# Mutating a minibinder against a Paraglaciecola DUF6166 protein

The target is a DUF6166 domain-containing protein from Paraglaciecola.

Target sequence: MKILLRKVEGANVALVKQDELSIPEILPTRYDLFQYRGGFSWGYKGSGVKNLGYAIAARMLEDEADISVTAMNLVENILSNLDGEREHTLSHATLKDAILQA

Starting binder sequence: MSEEEKKEKLIEQAKEAIKLLKELEELVDDENSREQISIQIKILRSYLRNGGNPASIGLSEEDFRSLVGGVIKKAEEEIKQKRKEKEEEEEEN

Modelled complex:
């Protein structure tokens, strides 16, 4: 699984590919897990980056119990440290490492 | 098929995808579905406004082609389902 962070006409867009052969899909915002309507962000600590952390964590985990901890680990260990003005591709290995650093 | 013909076909598919997404937008009410439709239209419009260039949205041509095909298929299925549901509701009245 990899996460594609893209800039499209001034909007931040996140896509997910489950594997190299999979169709890219829109990564859905999880307003049910973290209620912030400002969309996705990266490159700082704030609610848009938490949105993205929860959306990624929810896609990675089947068990809801660990989603919030995983989301915060993603925010602290990778998402807030990215260049907020650039596109990124986050590999499964990178995401896994960020989760395990806690 | 030549590379020029493949690009022209993909441009036409992107236009078809937008048409289907606009039709689906008229049939759905939930905020998540409407947000996803809006993002998909934005991606497709950026591609078209840049002369059929998937790099404008940070995707390879292969990934973009897959995305467009998936959007068309899913939108057609969802439109059919939503129209069926609407017809059933009207028959109850």
């Amino acid at each position: 699984m990899k996460i594609l962070l893209r800039k499209v006409e001034g909007a931040n867009v996140a896509l997910v590919k489950q594997d190299e052969l999979s169709i890219p899909e829109i990564l859905p915002t999880r307003y049910d897990l973290f209620q912030y309507r400002g969309g996705f962000s990266w490159g700082y600590k704030g609610s848009g980056v938490k949105n993205l952390g929860y959306a990624i964590a929810a896609r990675m985990l089947e068990d809801e119990a660990d989603i919030s901890v995983t989301a915060m680990n993603l925010v602290e260990n990778i998402l807030s440290n990215l260049d907020g003005e650039r596109e990124h591709t986050l590999s499964h290995a990178t995401l896994k490492d960020a989760i395990l650093q806690a | 098929m030549s590379e020029e013909e493949k690009k022209e076909k993909l441009i036409e598919q992107a236009k078809e995808a937008i048409k289907l997404l606009k039709e689906l937008e008229e049939l759905v009410d939930d905020e998540n579905s409407r947000e996803q439709i809006s993002i998909q239209i934005k991606i497709l419009r950026s591609y078209l406004r840049n002369g059929g260039n998937p790099a404008s949205i940070g995707l390879s041509e292969e990934d973009f082609r897959s995305l467009v095909g998936g959007v068309i298929k899913k939108a057609e299925e969802e439109i059919k389902q939503k129209r069926k549901e609407k017809e059933e509701e009207e028959e109850e009245n």

All structures and outcomes here come from computational prediction and assessment of the interface, not from measurement.

## Helix 2 and the contact with target I23

The first mutant is R45K/S66I. In the starting binder, R45 on helix 2 grazes target E9, and S66 on helix 3 rests against target I23. The pair ranks far lower than its parent, meaning the best design so far. The mutant cannot be placed on the target with confidence, so its contacts offer no explanation.

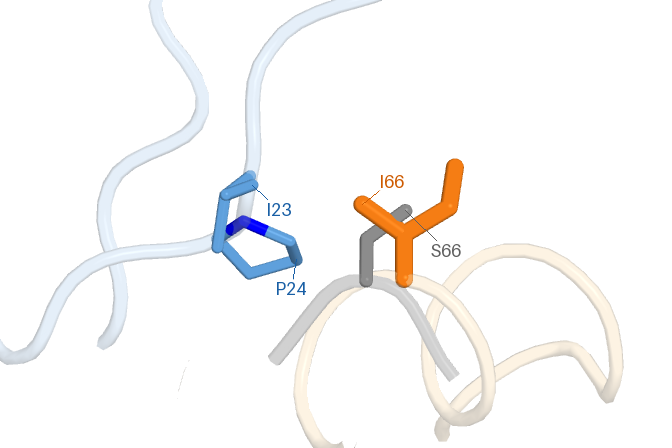
S66I is shown with the old side chain in gray, the new one in orange, and target I23 and P24 in blue. Only one of the repeated predictions is pictured each time, with dashes for its possible hydrogen bonds; only those that persist from model to model count as bonds in the text.

N32Q/S46H changes two helix 2 residues: N32, which brushes target T29 and Y31, and S46, which lies against target E9. The calculation disfavors it. Q32 hydrogen-bonds to the T29 backbone, while H46 hydrogen-bonds to E9 and reaches target V8, which binder K42 no longer touches. New hydrogen bonds alone do not guarantee a better design.

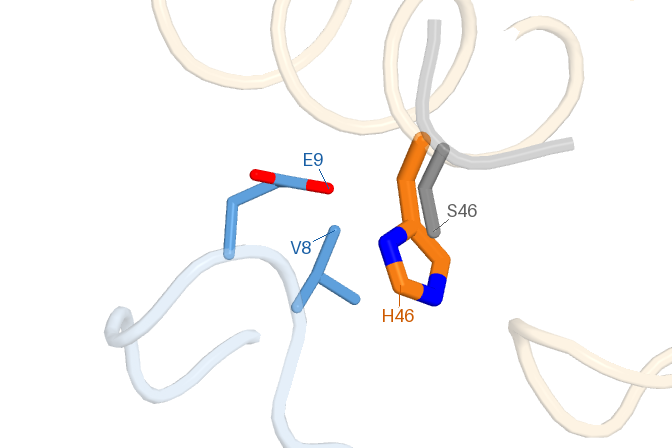
S46H is shown beside target V8 and E9.

S46L/S66Q replaces the serines that meet target E9 and I23. It is predicted to be severely damaging. No reliable bound arrangement emerges, and the effects of the two mutations cannot be separated.

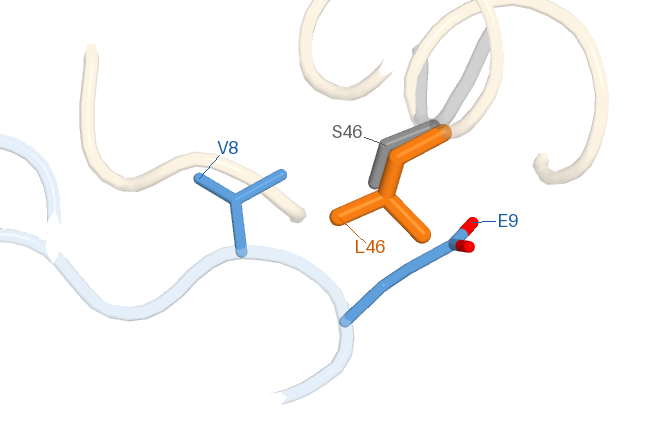
S46L is shown with target V8 and E9.

E35Q removes the charge from a helix 2 glutamate that leans on target Y31 and hydrogen-bonds to it. This is predicted to weaken binding. Q35 only skims target T29 and Y31, although binder E31 and N32 gain contacts nearby. A carboxylate accepts hydrogen bonds more strongly than an amide, so the lost bond to Y31 is the likely cost in this parent.

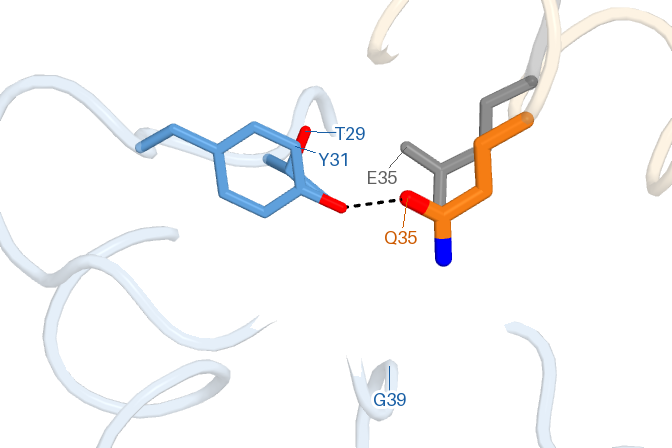
E35Q is shown with target T29, Y31 and G39.

## The binder loop and helix 3

In G58W/S66L, the residues replaced are a loop glycine, whose backbone hydrogen-bonds to target R6, and the serine beside target I23. The mutant ranks lower. W58 keeps the backbone bond and lies against target R6 and E87, and L66 still meets I23. These contacts do not explain the drop, though the loop may need glycine's conformational freedom.

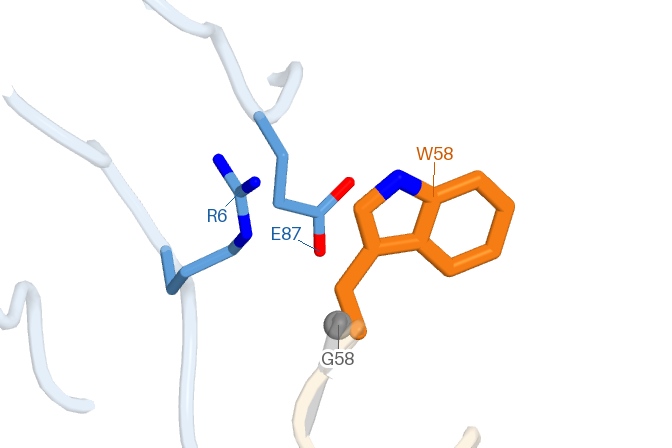
G58W is shown beside target R6 and E87.

L67F, also made in the starting design, enlarges a helix 3 leucine that only just reaches target I23 and P24. It is predicted to be advantageous, and this mutant becomes the parent. F67 settles against L15 on a target strand. The larger aromatic ring probably covers hydrophobic surface that leucine cannot reach.

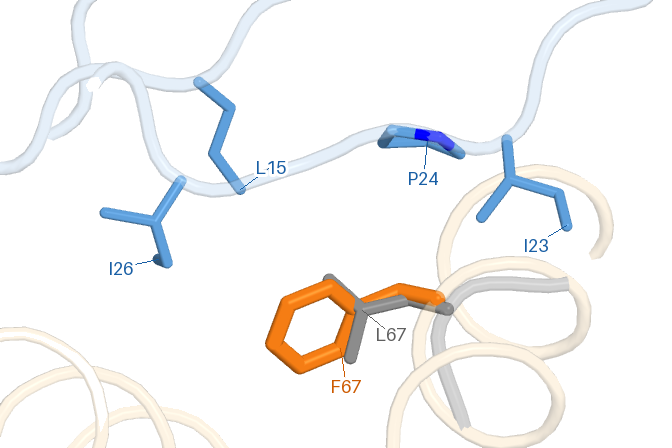
L67F is shown among target L15, I23, P24 and I26.

G58D/F67V changes the glycine bonded to target R6 and the new phenylalanine on target L15. The calculation strongly disfavors it and finds no trustworthy placement for the binder. Valine may be too short to reach L15, but aspartate in the loop could also be responsible.

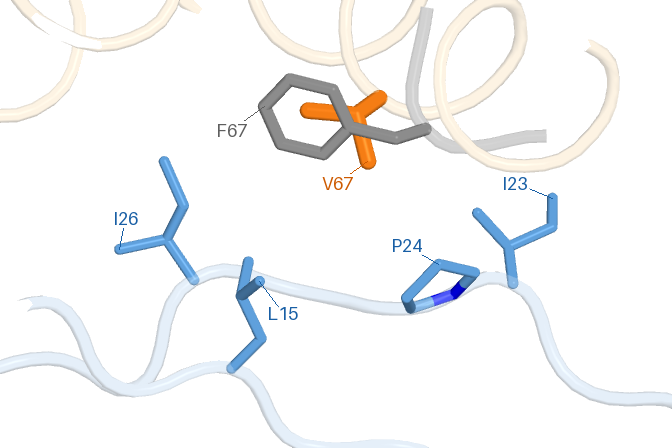
F67V is shown with target L15, I23, P24 and I26.

## The target loop from I26 to D32

Q36D/E62D introduces two aspartates. Q36 on helix 2 lightly touches target I26 and P28, whereas E62 on helix 3 has no lasting target contact. The pair is predicted to strengthen binding, and both mutations join L67F in the parent.

D36 fits against target I26, P28 and T29 and hydrogen-bonds to both the backbone and side chain of T29. Binder N32 also engages T29 and target R30, while binder E35 gives up its hydrogen bond to target Y31. A short carboxylate suits the backbone NH and hydroxyl of a threonine. Since D62 stays off the target, Q36D is the likelier contributor, although it is not tested alone.

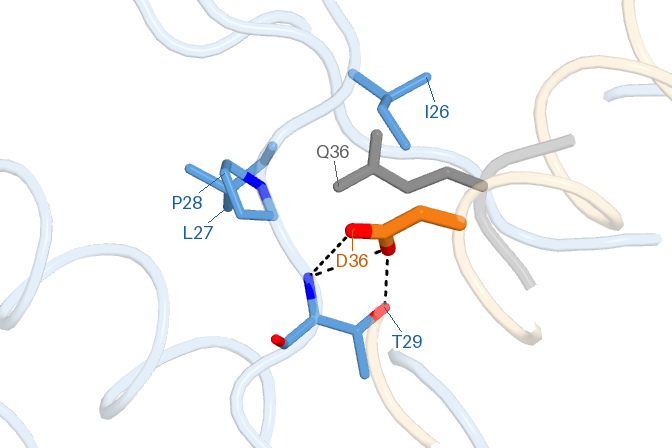
Q36D is shown beside target I26, L27, P28 and T29.

N32S/E35Q alters the same patch. In this parent, N32 hydrogen-bonds to target D32 and the backbone of target T29 and Y31, and touches target R30; E35 rests on T29 and Y31. The pair is predicted to be tolerated, without a gain, so the parent stays. S32 keeps the backbone bonds but lets go of R30 and D32, and Q35 packs as glutamate does. E35Q may cost less here because its bond to Y31 is already gone.

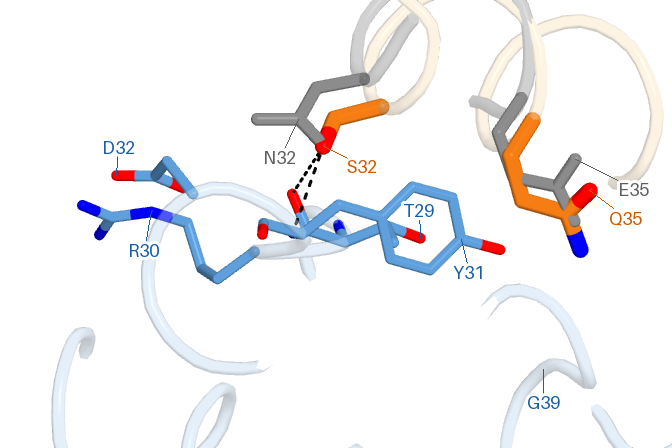
N32S and E35Q are shown with target T29, R30, Y31 and D32.

N32S/Q40S combines that serine with a shortening of Q40, a helix 2 residue lying against target I26. This mutant ranks far lower, and its position on the target is uncertain. Because N32S is tolerated alongside E35Q, suspicion falls on Q40S.

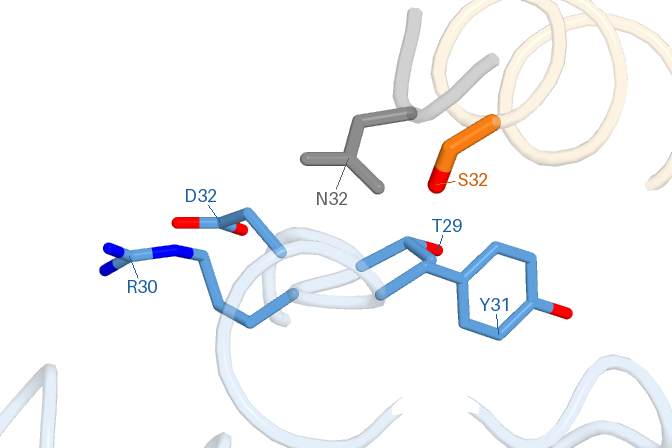
N32S is shown near target T29, R30, Y31 and D32, with the mutant superimposed on the parent's pose.

Q40S alone isolates the glutamine's contact with target I26. It is expected to hurt badly. S40 hardly reaches I26, and a new contact there from binder I39 does not compensate. Although glutamine has a polar tip, its methylene groups can cover a hydrophobic neighbor, and serine is probably too short to do so.

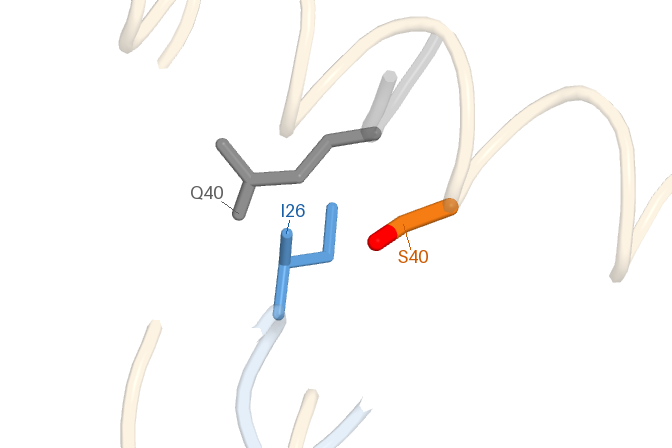
Q40S is shown beside target I26.

## Around target I23 and P24

S66M lengthens the helix 3 serine next to target I23. The ranking is essentially unchanged, and the mutation is not kept. M66 touches target P24 as well as I23, while binder F67 loses a contact with target E25. There appears to be room for a long, flexible side chain, so size alone is unlikely to explain the earlier mutants involving position 66.

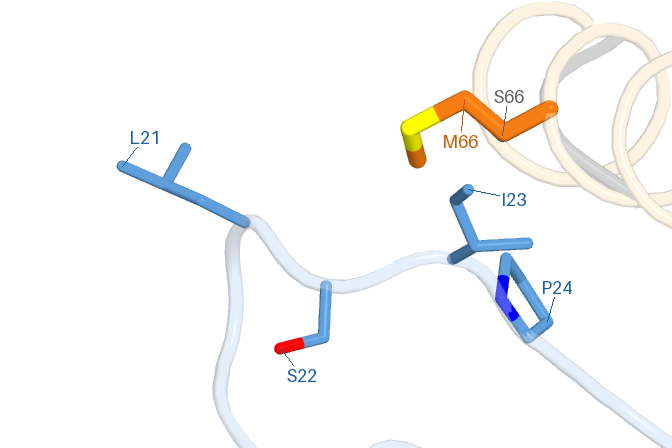
S66M is shown with target L21, S22, I23 and P24.

N32M/F67K replaces the asparagine bonded to the target loop and the phenylalanine that, in this parent, covers target L15, E25 and I26. It is predicted to weaken binding greatly. M32 lies along the loop without hydrogen bonds, and K67 trades the ring's packing for a bond to the target P24 backbone. Binder D36 also loses packing. Each site plausibly receives unsuitable chemistry, but their shares of the loss are unknown.

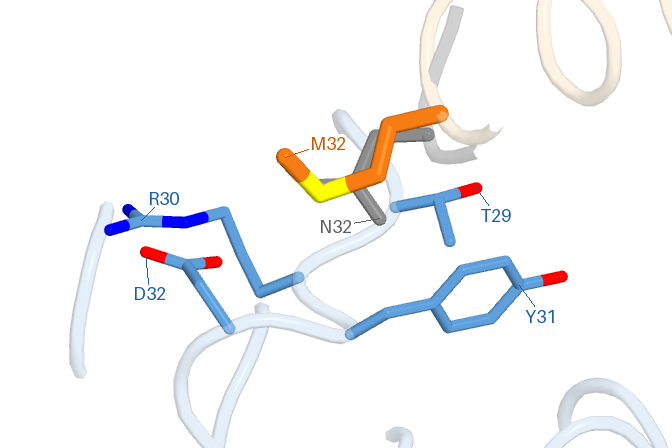
N32M is shown with target T29, R30, Y31 and D32.

## The start of helix 2 and outlying positions

E31P/I57V changes a helix 2 glutamate that touches target Y31 and forms a salt bridge with target R37, along with a loop isoleucine on target V8. The mutant ranks about level with the parent, which is retained. V57 still meets V8, but P31 makes no persistent contact. The salt bridge seems dispensable, perhaps because water competes for both charges.

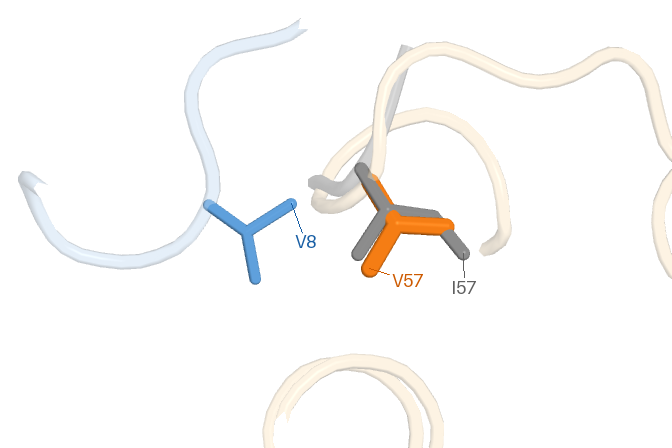
I57V is shown beside target V8.

E31T/N32Q alters both that salt bridge and the asparagine bonded to the target loop. It is disfavored by the calculation. T31 scarcely reaches target Y31 and R37. Q32 keeps the backbone bonds but loses target R30 and D32, and binder E35 and D36 lose packing on target T29. The longer glutamine may disturb the fit of its neighbors, though T31 could contribute.

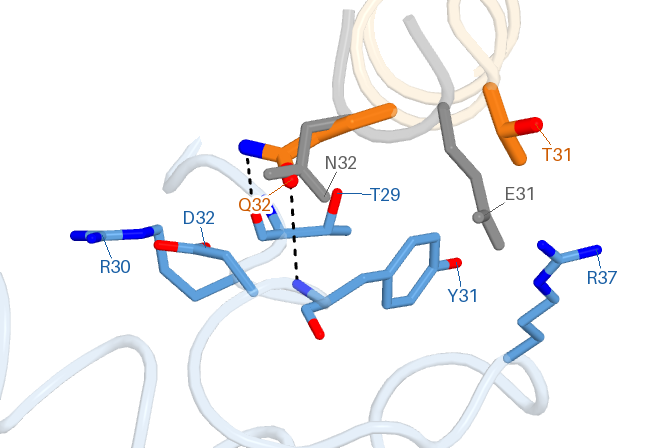
E31T and N32Q are shown with target T29, R30, Y31, D32 and R37.

E90G falls near the end of helix 3, where the glutamate has no stable contact with the target. It is predicted to be neutral and is not carried forward. G90 makes no contact either, and flexibility this near the terminus probably matters little to the interface.

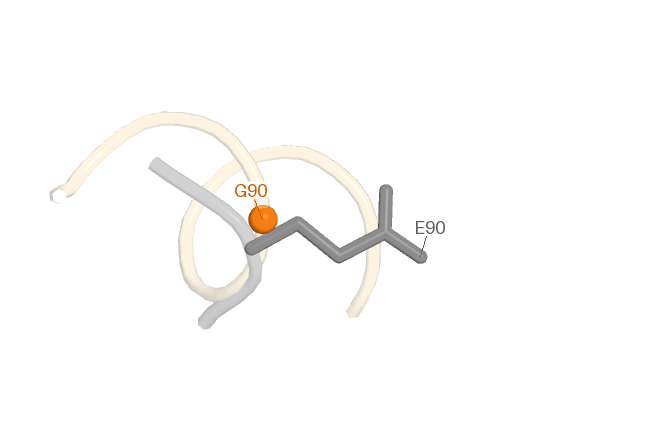
E90G is shown with no target residue near enough to draw.

E31L/N32D returns to the binder residues that pair with target R37 and hydrogen-bond to the target loop. The combination is expected to hurt. L31 touches target Y31 and R37 but cannot form a salt bridge. The binder's new D32 loses the bond to the target T29 backbone and sits close to the target's own D32. That lost bond and repulsion between the carboxylates are plausible causes.

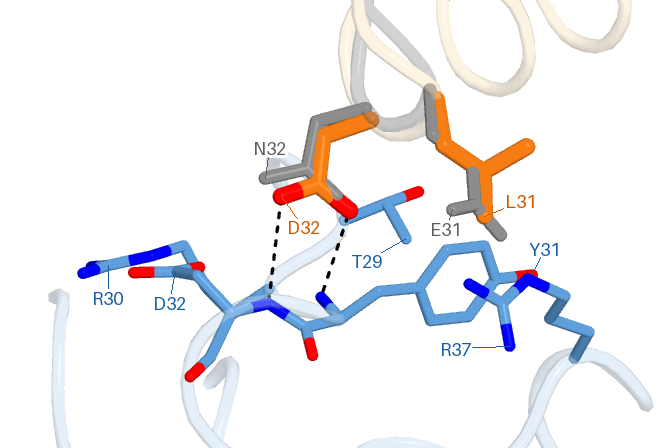
E31L and N32D are shown with target T29, R30, Y31, D32 and R37.

## Both helices along target I23 to T29

S66G/G70M redistributes bulk along helix 3, where S66 rests on target I23 and G70 barely reaches it. The pair is predicted to be tolerated, and the parent is unchanged. G66 nearly loses I23, while M70 covers it and target E25. Binder F67 exchanges E25 and target I26 for target P24. The gains and losses may simply cancel.

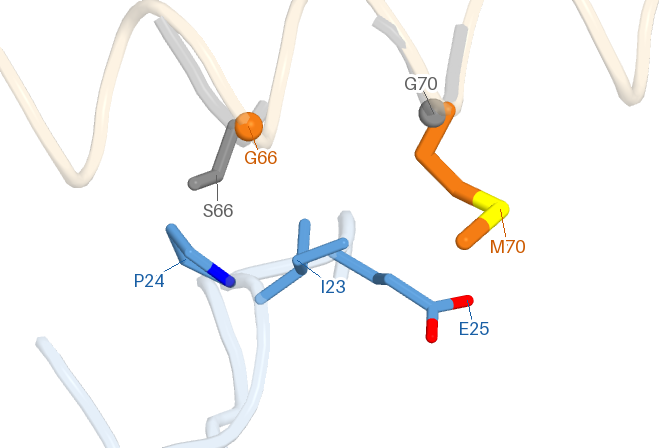
S66G and G70M are shown with target I23, P24 and E25.

D36F/K74N replaces the aspartate that fits against target I26, P28 and T29, plus a helix 3 lysine with no regular target contact. It is predicted to be highly damaging. F36 retains only I26, binder N32 loses its hold on T29 and target R30, and N74 remains off the target. The likeliest cause is that a phenyl ring cannot replace aspartate's hydrogen bonds to T29.

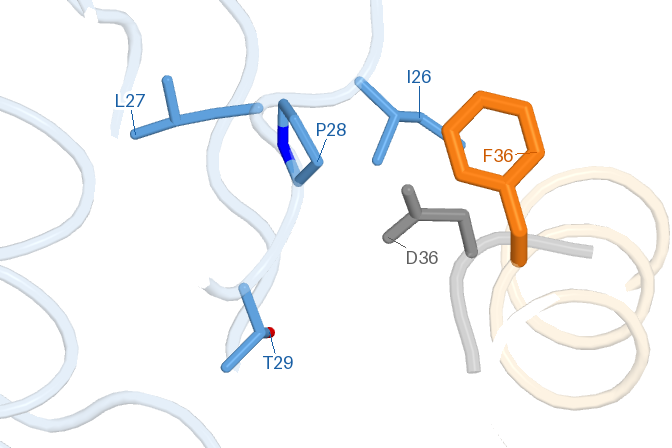
D36F is shown beside target I26, L27, P28 and T29.

## The interface as a whole

The best design carries Q36D/E62D/L67F. It ranks far higher than the start, and its interface is predicted with confidence.

Final binder sequence: MSEEEKKEKLIEQAKEAIKLLKELEELVDDENSREDISIQIKILRSYLRNGGNPASIGLSEDDFRSFVGGVIKKAEEEIKQKRKEKEEEEEEN

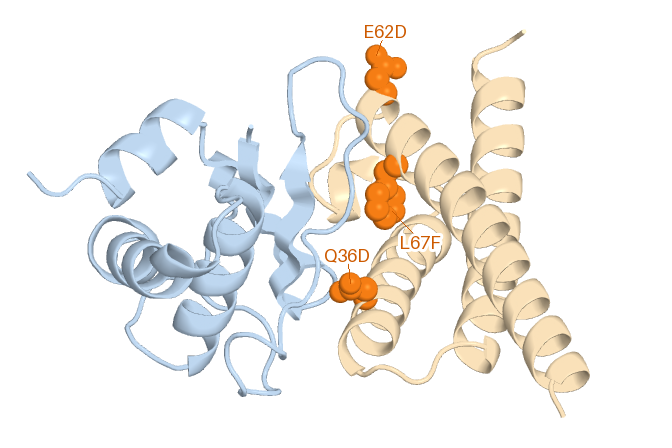
The final complex is shown with the target in pale blue, the binder in pale orange, and side chains that differ from the start as orange spheres.

Against the target loop around T29, the predictions favor short polar side chains. Binder D36 bonds to T29, and N32 bonds to the loop backbone. Serine appears acceptable at 32, whereas the mutants carrying glutamine, methionine or aspartate there all rank lower, each with a second mutation.

Against target L15 and I26, the predictions favor side chains large enough to cover hydrophobic surface: phenylalanine at binder position 67 and glutamine at 40. Single mutations support both. The modelled interface also includes binder S46 and R49 on target E9, the binder G58 backbone on target R6, and binder D63 on target K17, though none is tested alone. Binder positions 31, 57, 66, 70 and 90 accept at least some substitutions.

The calculations thus argue against shortening Q40, giving up the ring at 67, putting hydrophobic residues at 32 or 36, or placing a negative charge beside target D32. They favor a binder that hydrogen-bonds closely to the T29 loop while covering the hydrophobic patch next to it.